# Reading a nanobody interface on a transcriptional regulator

The most distinctive residue of this site is a phenylalanine on one of the target's helices, an aromatic ring with both aliphatic and acidic neighbours. The target is a transcriptional regulator, possibly just one domain of it, and the binder is a 123-residue nanobody. Every structure and effect described here is a prediction, and none rests on binding measurements.

Target sequence: MKNDVPNRREAAGLSQGELAEEVGVTRQTINAIERERYDPSLELAFELADHFDCRIEDLFEPELDGNGSEP

Starting nanobody: QWQLVESGGGLVQAGGSLRLSCTASGFDFDEEFMGWYRQTAGNEREWVAFITSLYLKLYADSVKGRFTISRDNAKNTVYLQMNSLKPEDTAVYYCAAIFRKRIGGRYTYYTYWGQGTPVTVSS

Predicted complex (target, then binder):
């Protein structure tokens, strides 16, 4: 899913590894999220949003699909 | 009073499908985040799926590509479409409303639970 994690991480001056340590995941997980290859768990999404002091909807964009989207 | 009522559980063979429903009353459904959790005997409740008021959808890794969460705000109802069911999906499924309150610059999360609907997937 599209997300603002890389922009917010860079604005905070954090490496992917540093952010990963702060939210309790691997650097590979942060990289996969930033590259839109992995959607976070609920806990990770809230931890990232809390870390950046924003809503999860500010950090992640809904994907277009058959539910709640144009058919 | 807030109330969440789940339905649609039952017995199904592996590879089959079920659709769970959860009807909410007593709160502003359109503004709340909704989710599904499940619990097996002797274990803690495990998160399954989550949907925000803006239709952001998140799934546990174990159900990605098989389960779909949706909401119908006109009916105050959230759904979980469960496809390609496996025996390990056997659990009691709980609907949840998840509230956020900002306290001292931090979000505090509150969860209100339904009563649960049992799902059994036989091999």
């Amino acid at each position: 899913m599209k997300n603002d994690v890389p922009n917010r991480r860079e604005a905070a001056g954090l490496s992917q590894g540093e952010l990963a340590e702060e939210v309790g995941v691997t650097r590979q997980t942060i990289n996969a999220i930033e590259r839109e290859r992995y959607d976070p768990s609920l806990e990770l999404a809230f931890e990232l949003a809390d870390h950046f002091d924003c809503r999860i909807e500010d950090l992640f964009e809904p994907e277009l699909d058959g539910n709640g989207s144009e058919p | 009073q807030w109330q969440l009522v789940e339905s649609g559980g039952g017995l199904v063979q592996a590879g089959g499908s079920l659709r769970l429903s959860c009807t909410a009353s007593g709160f502003d459904f359109d503004e709340e985040f909704m989710g599904w959790y499940r619990q097996t005997a002797g274990n803690e409740r495990e998160w399954v799926a989550f949907i925000t008021s803006l239709y952001l959808k998140l799934y546990a890794d174990s159900v990605k590509g098989r389960f779909t969460i949706s909401r119908d705000n006109a009916k105050n109802t959230v759904y979980l479409q469960m496809n390609s069911l496996k025996p390990e999906d056997t659990a009691v499924y709980y609907c949840a409303a998840i509230f956020r309150k900002r306290i001292g610059g931090r979000y505090t999360y509150y969860t209100y639970w339904g009563q649960g609907t049992p799902v059994t997937v036989s091999s």

Numbering runs sequentially along each chain rather than following an antibody scheme. At the start, the target's Phe46 meets binder Phe33 (CDR1), Phe50 (CDR2) and Tyr109 (CDR3). Binder Leu56 and Leu58, both in CDR2, cover a nonpolar patch made of target Met1, Pro40, Leu42, Ile56, Phe60 and Pro62. Each trial is compared with the baseline, meaning the best design so far.

## Trial 1: S53D/K57R/L58F

Together, the CDR2 mutations S53D/K57R/L58F are predicted to weaken binding. In the baseline, binder Ser53 grazes target Glu57, Lys57 forms a salt bridge with target Asp65, and Leu58 rests against target Met1, Pro40 and Leu42. The variant cannot be placed reliably on the target, so there are no new contacts to explain the loss. The starting design stays.

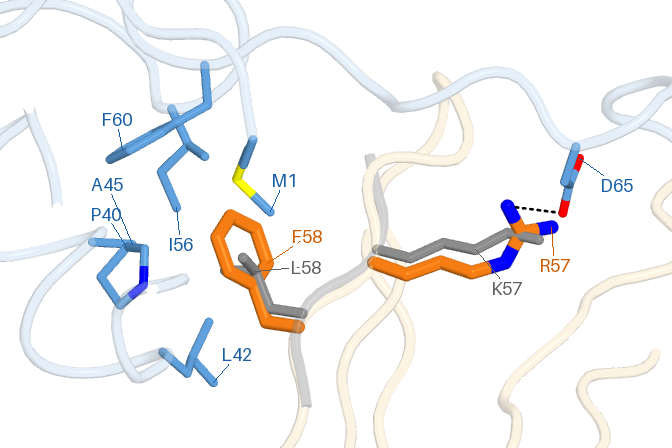
L58F and K57R near target Met1, Pro40, Leu42 and Asp65, with old side chains in gray, new ones in orange and target residues in blue. Only one of the repeated predictions is pictured each time, with dashes for its possible hydrogen bonds; some don't hold up in repeat predictions, and the text doesn't count them.

## Trial 2: F33Y/Y109E

F33Y/Y109E ranks better and becomes the baseline. Binder Tyr33 keeps the ring contacts with target Phe46 and Glu57 and adds a hydrogen bond to Glu57. In CDR3, Glu109 lies against target Phe46, as the tyrosine did. A hydroxyl that reaches a carboxylate without sacrificing aromatic contact is a plausible source of the gain, although the paired change prevents assigning credit.

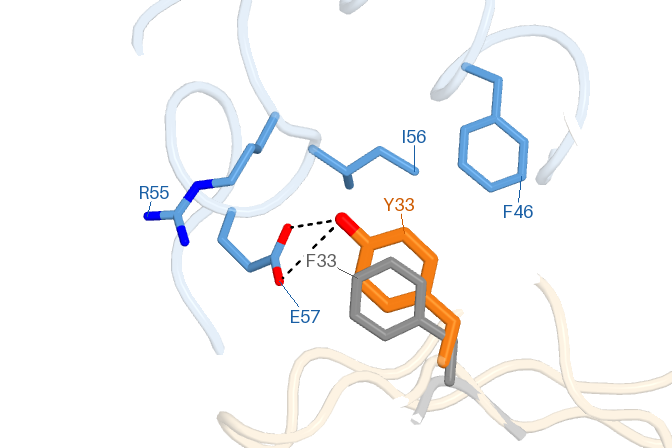
F33Y beside target Phe46, Arg55, Ile56 and Glu57.

## Trial 3: Y33F/E109V

Y33F/E109V brings a large predicted loss and is dropped. Binder Phe33 still touches target Glu57, but it loses the hydrogen bond and, in this model, its contact with Phe46. Binder Val109 takes the glutamate's place against Phe46. This fits a useful role for the hydroxyl, though position 109 may contribute too.

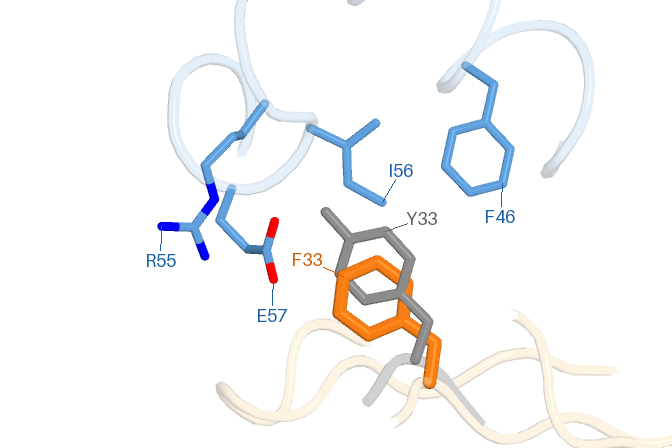
Y33F with target Phe46 and Glu57.

## Trial 4: Y33F/Y55G/Y107R

Predicted binding is much weaker with Y33F/Y55G/Y107R, so the baseline holds. Binder Phe33 stays against target Phe46 and Glu57 without the hydrogen bond. In CDR2, Tyr55 leaned on target Gly68, whereas glycine only brushes Pro62.

In CDR3, Arg107 replaces a backbone hydrogen bond to target Asp50 with a salt bridge, while binder Arg106 loses its own bridge to that residue. New hydrogen bonds from binder Thr52 and the Leu54 backbone to Glu57 evidently do not compensate. Any of the three mutations could be responsible.

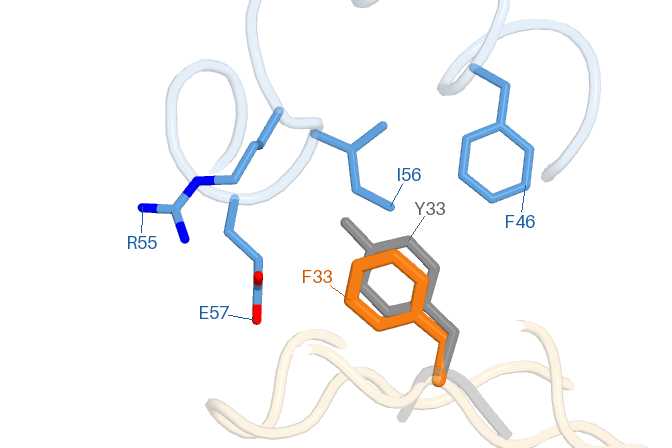
Y33F shown among target Phe46, Arg55, Ile56 and Glu57.

## Trial 5: L54N/R100H/Y107R

The predicted effect of L54N/R100H/Y107R is positive, and all three mutations are carried forward. In CDR2, Leu54 sat against target Glu57, while Asn54 only skims Glu57 and Pro62. In CDR3, His100 keeps the arginine's contact with target Phe46 and trades a hydrogen bond to the Cys54 backbone for one to Asp50. Binder Arg107 again takes over the Asp50 salt bridge from Arg106.

Y107R has now appeared in both a loss and a gain, a reminder that a new salt bridge alone does not settle the ranking.

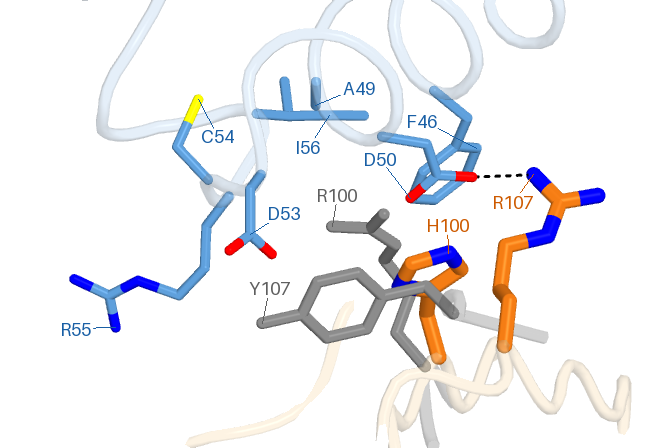
R100H and Y107R near target Phe46, Asp50 and Cys54.

## Trial 6: Y33D

Y33D ranks far worse and is discarded. Binder Tyr33 spanned target Phe46 and Glu57 and hydrogen-bonded to the latter. Aspartate gives up those contacts and puts a negative charge beside Glu57, and binder Ile98 also leaves Phe46. This single mutation shows that position 33 matters in the predictions, probably through both the missing ring and charge repulsion.

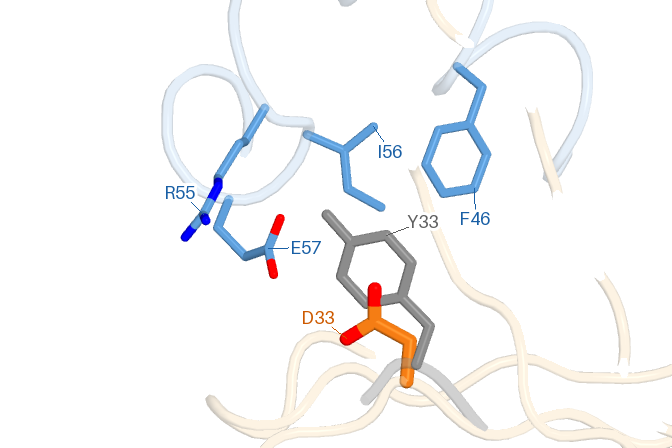
Y33D alongside target Phe46 and Glu57.

## Trial 7: H100V

H100V is predicted to strengthen binding, and valine joins the baseline. Binder Val100 remains against target Phe46 but cannot make the histidine's hydrogen bond to Asp50. Nearby, binder Arg107 gains contact with Phe46 as Ile98 loses it. The likely reading is that a compact nonpolar side chain suits this spot beside the ring, and that the hydrogen bond is dispensable.

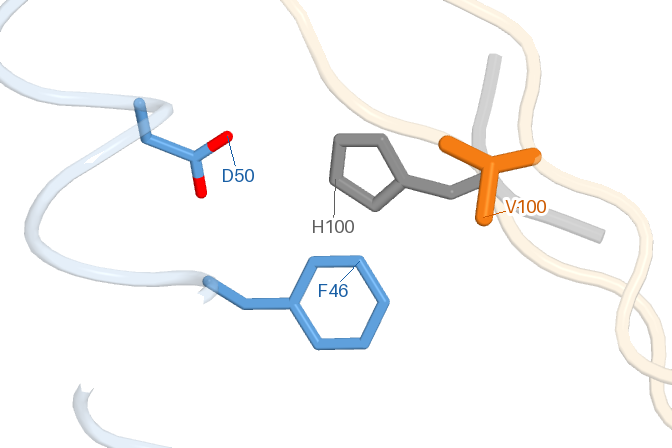
H100V next to target Phe46 and Asp50.

## Trial 8: L58H

With L58H, the predicted loss is large, and leucine stays. Binder Leu58 nestles among target Met1, Pro40 and Leu42, whereas the histidine variant yields no trustworthy arrangement of the complex. A flat, polar imidazole is presumably a poor match for those nonpolar side chains, but that inference rests on the old contacts alone.

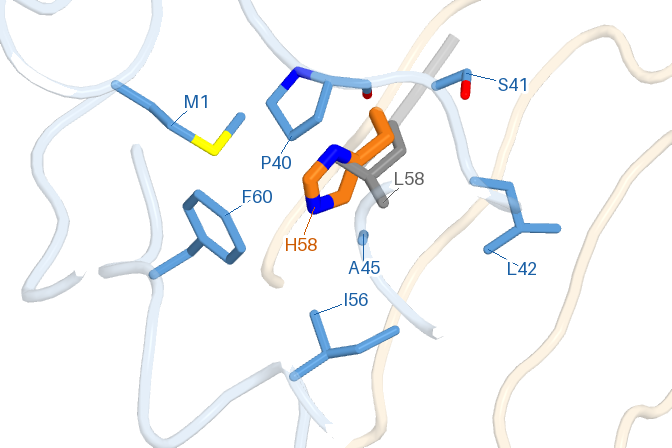
L58H with target Met1, Pro40 and Leu42.

## Trial 9: L56F/V100I

L56F/V100I is predicted to weaken binding sharply, and neither mutation is kept. Binder Phe56 meets the same target residues as leucine (Met1, Ile56, Phe60 and Pro62), and Ile100 still meets Phe46.

The differences lie elsewhere. Binder Tyr33 gains contacts with target Arg55 and Ile56, but framework Asp61 and Lys64 lose their hydrogen bonds to target Tyr38 and the Asp39 backbone. Binder Arg102 also loses its salt bridge to Asp50. Extra bulk at either mutated position may shift how the whole nanobody sits.

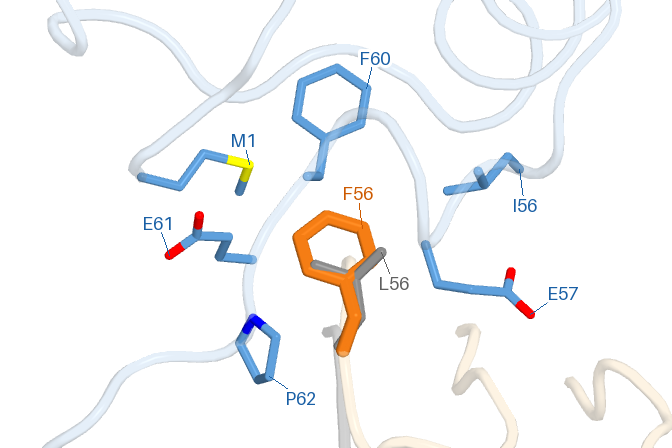
L56F among target Met1, Ile56, Phe60 and Pro62.

## Trial 10: S53D

S53D leaves predicted binding about the same and is not adopted. Binder Ser53 has no consistent partner in this baseline, and aspartate brings its negative charge near target Glu57. One might expect a penalty, but perhaps solvent screens the charges at this loosely engaged position. The result hints that the loss in trial 1 owes more to the other mutations, although the background differs.

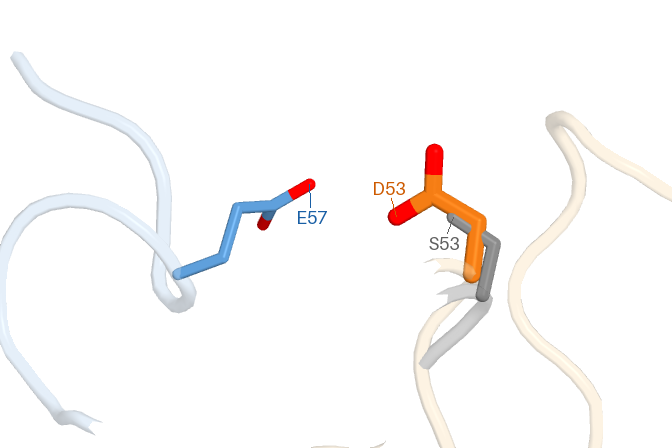
S53D near target Glu57.

## Trial 11: N54L/K57R/F99E

N54L/K57R/F99E ranks worse, leaving the baseline as it is. Binder Leu54 regains its contact with target Glu57, and CDR3 position 99 makes no lasting contact as either residue. Binder Lys57, which by now pairs with target Glu70, gives way to an arginine that lies against Asn67 and hydrogen-bonds to its backbone. The bridge from binder Arg102 to Asp50 disappears too. Lost charge pairing could explain the result, but so could an indirect effect of Glu99 on its loop.

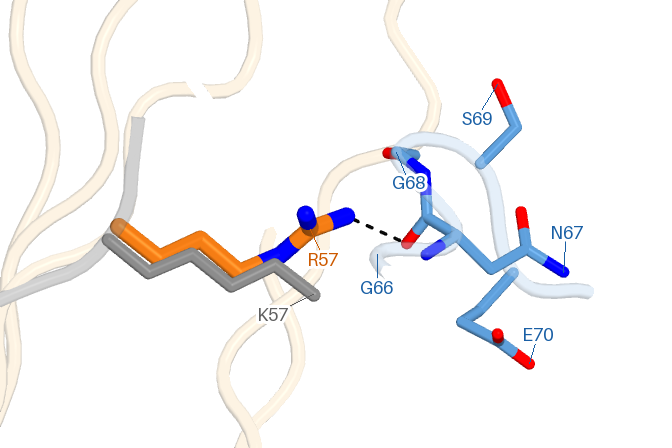
K57R beside the target stretch from Gly66 to Glu70.

## Trial 12: L56W

The predicted effect of L56W is strongly negative, so leucine remains. Binder Trp56 keeps all of the leucine's partners and also reaches target Pro40. Around it, however, binder Leu58 loses target Met1, Trp47 loses Ser41, and Tyr33 no longer lies against Glu57, engaging Arg55 and the Ile56 backbone instead. As with phenylalanine, a larger side chain here seems to fit only by disturbing the rest of the interface.

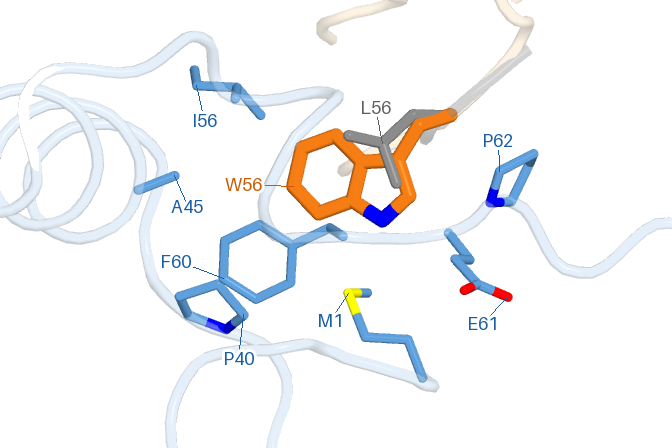
L56W with target Met1, Pro40, Ile56, Phe60 and Pro62.

## Trial 13: R102S

R102S makes essentially no difference to the ranking, and the baseline keeps arginine. In CDR3, Arg102 forms a salt bridge with target Asp50, while serine finds no regular partner. Binder Arg107 also gives up its Asp50 bridge and its Phe46 contact, turning to target Cys54, and Ile98 returns to Phe46. Either these bridges contribute little or the new contacts offset their loss.

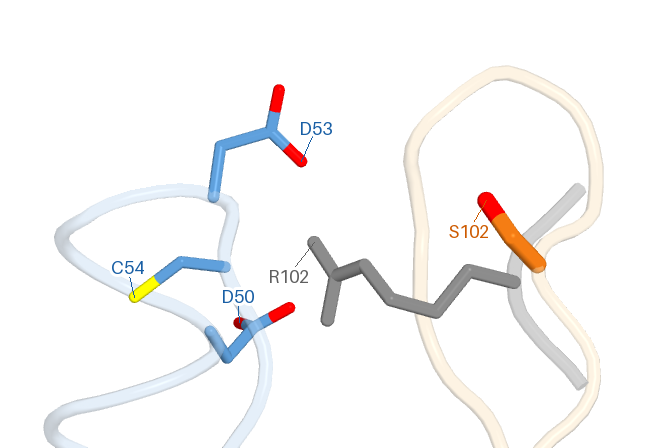
R102S near target Asp50, Asp53 and Cys54.

## Trial 14: Y55G/L58F

Y55G/L58F gives much weaker predicted binding and is set aside. Binder Tyr55 rests on target Glu70, whereas glycine offers only a faint touch on Pro62, and neighbouring Lys57 loses its Glu70 salt bridge. Binder Phe58 keeps target Leu42 but exchanges Met1 and Pro40 for Ser41 and Ala45. Binder Trp47 and Phe50 lose target Ser41 and Ile56, respectively. Despite new hydrogen bonds from binder Ser53 and Asn54, CDR2 appears to fit less well, through either mutation or both.

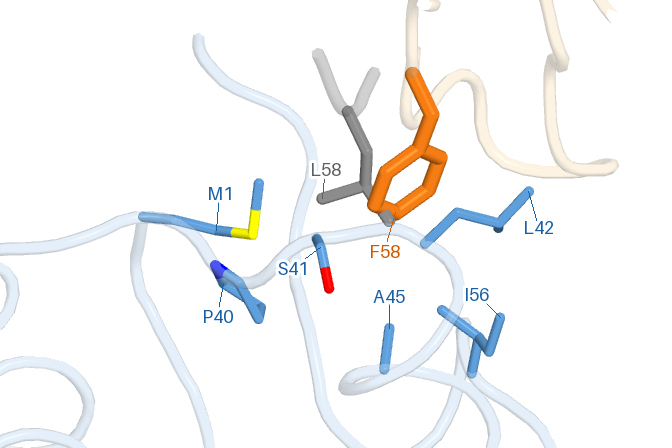
L58F among target Met1, Pro40, Ser41, Leu42 and Ala45.

## Trial 15: R107N

The predicted effect of R107N is roughly neutral, and it is not carried forward. Binder Arg107 touches target Phe46 and forms a salt bridge with Asp50. Asparagine loses both interactions but stays against Asp50 with a backbone hydrogen bond. Elsewhere, binder Lys64 trades its hydrogen bond to the target Asp39 backbone for a salt bridge with that residue. A positive charge at position 107 seems optional.

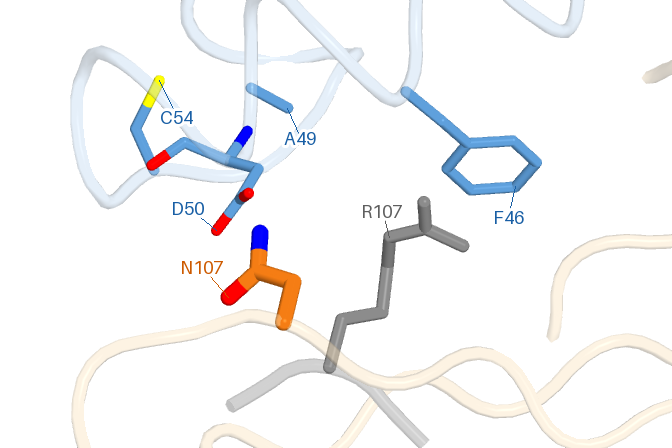
R107N beside target Phe46, Ala49, Asp50 and Cys54.

## Trial 16: Y55G/V100Y

Y55G/V100Y ranks far worse and is rejected. Binder Tyr100 contacts target Phe46, as valine does. Gly55 again gives up target Glu70 for a glancing contact with Pro62, and binder Lys57 again loses its salt bridge. Removing the ring and loosening the CDR2 backbone may be costly, but excess bulk at position 100 cannot be excluded.

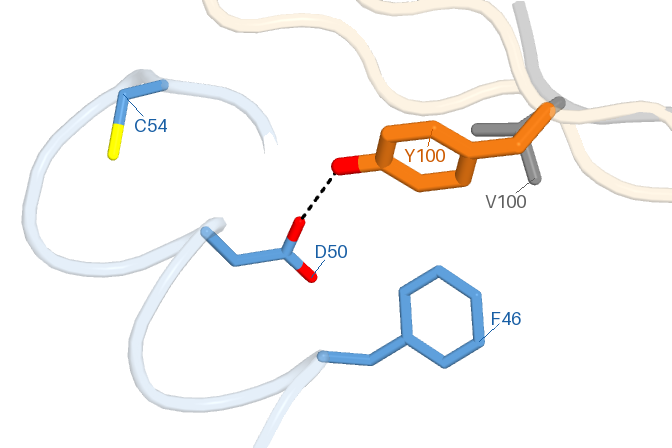
V100Y with target Phe46, Asp50 and Cys54.

## What this target wants from a binder

The best design overall is the one from trial 7. It carries F33Y/L54N/R100V/Y107R/Y109E relative to the start, ranks far better than the start, and has a confidently predicted interface.

Final nanobody: QWQLVESGGGLVQAGGSLRLSCTASGFDFDEEYMGWYRQTAGNEREWVAFITSNYLKLYADSVKGRFTISRDNAKNTVYLQMNSLKPEDTAVYYCAAIFVKRIGGRRTEYTYWGQGTPVTVSS

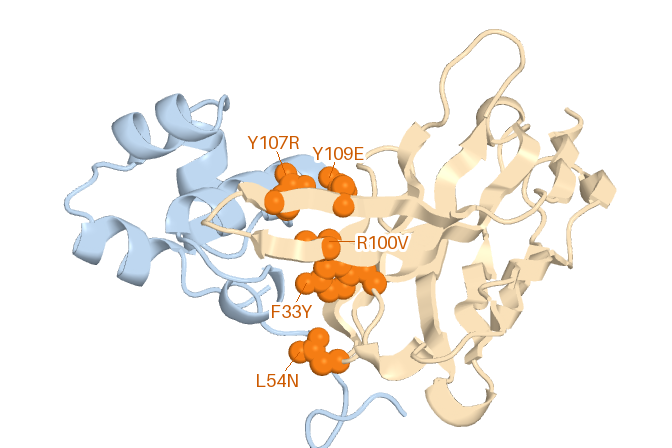
The whole final complex, with the target in pale blue, the binder in pale orange and side chains that differ from the start as orange spheres.

Around target Phe46, the predictions favor tyrosine at binder position 33, where it can also hydrogen-bond to Glu57, and a compact nonpolar valine at 100. On the adjoining nonpolar patch they favor leucine at binder positions 56 and 58. Binder Trp47 and Phe50 complete that surface, and framework Asp61 and Lys64 hydrogen-bond to target Tyr38 and Asp39, though none of these is tested by mutation.

Keeping binder Tyr55 and Lys57 against target Glu70 also looks favorable, with the caveat that neither is changed alone. Binder Arg102 and Arg107 pair with target Asp50, yet each can be replaced individually with little predicted effect, as can Ser53.

The predictions argue against aspartate at binder position 33, aromatic rings at 56 or 58 and, less certainly, glycine at 55 or anything larger than valine at 100. On the nonpolar patch especially, they favor a side chain of matching size over a bigger one that reaches more of the target.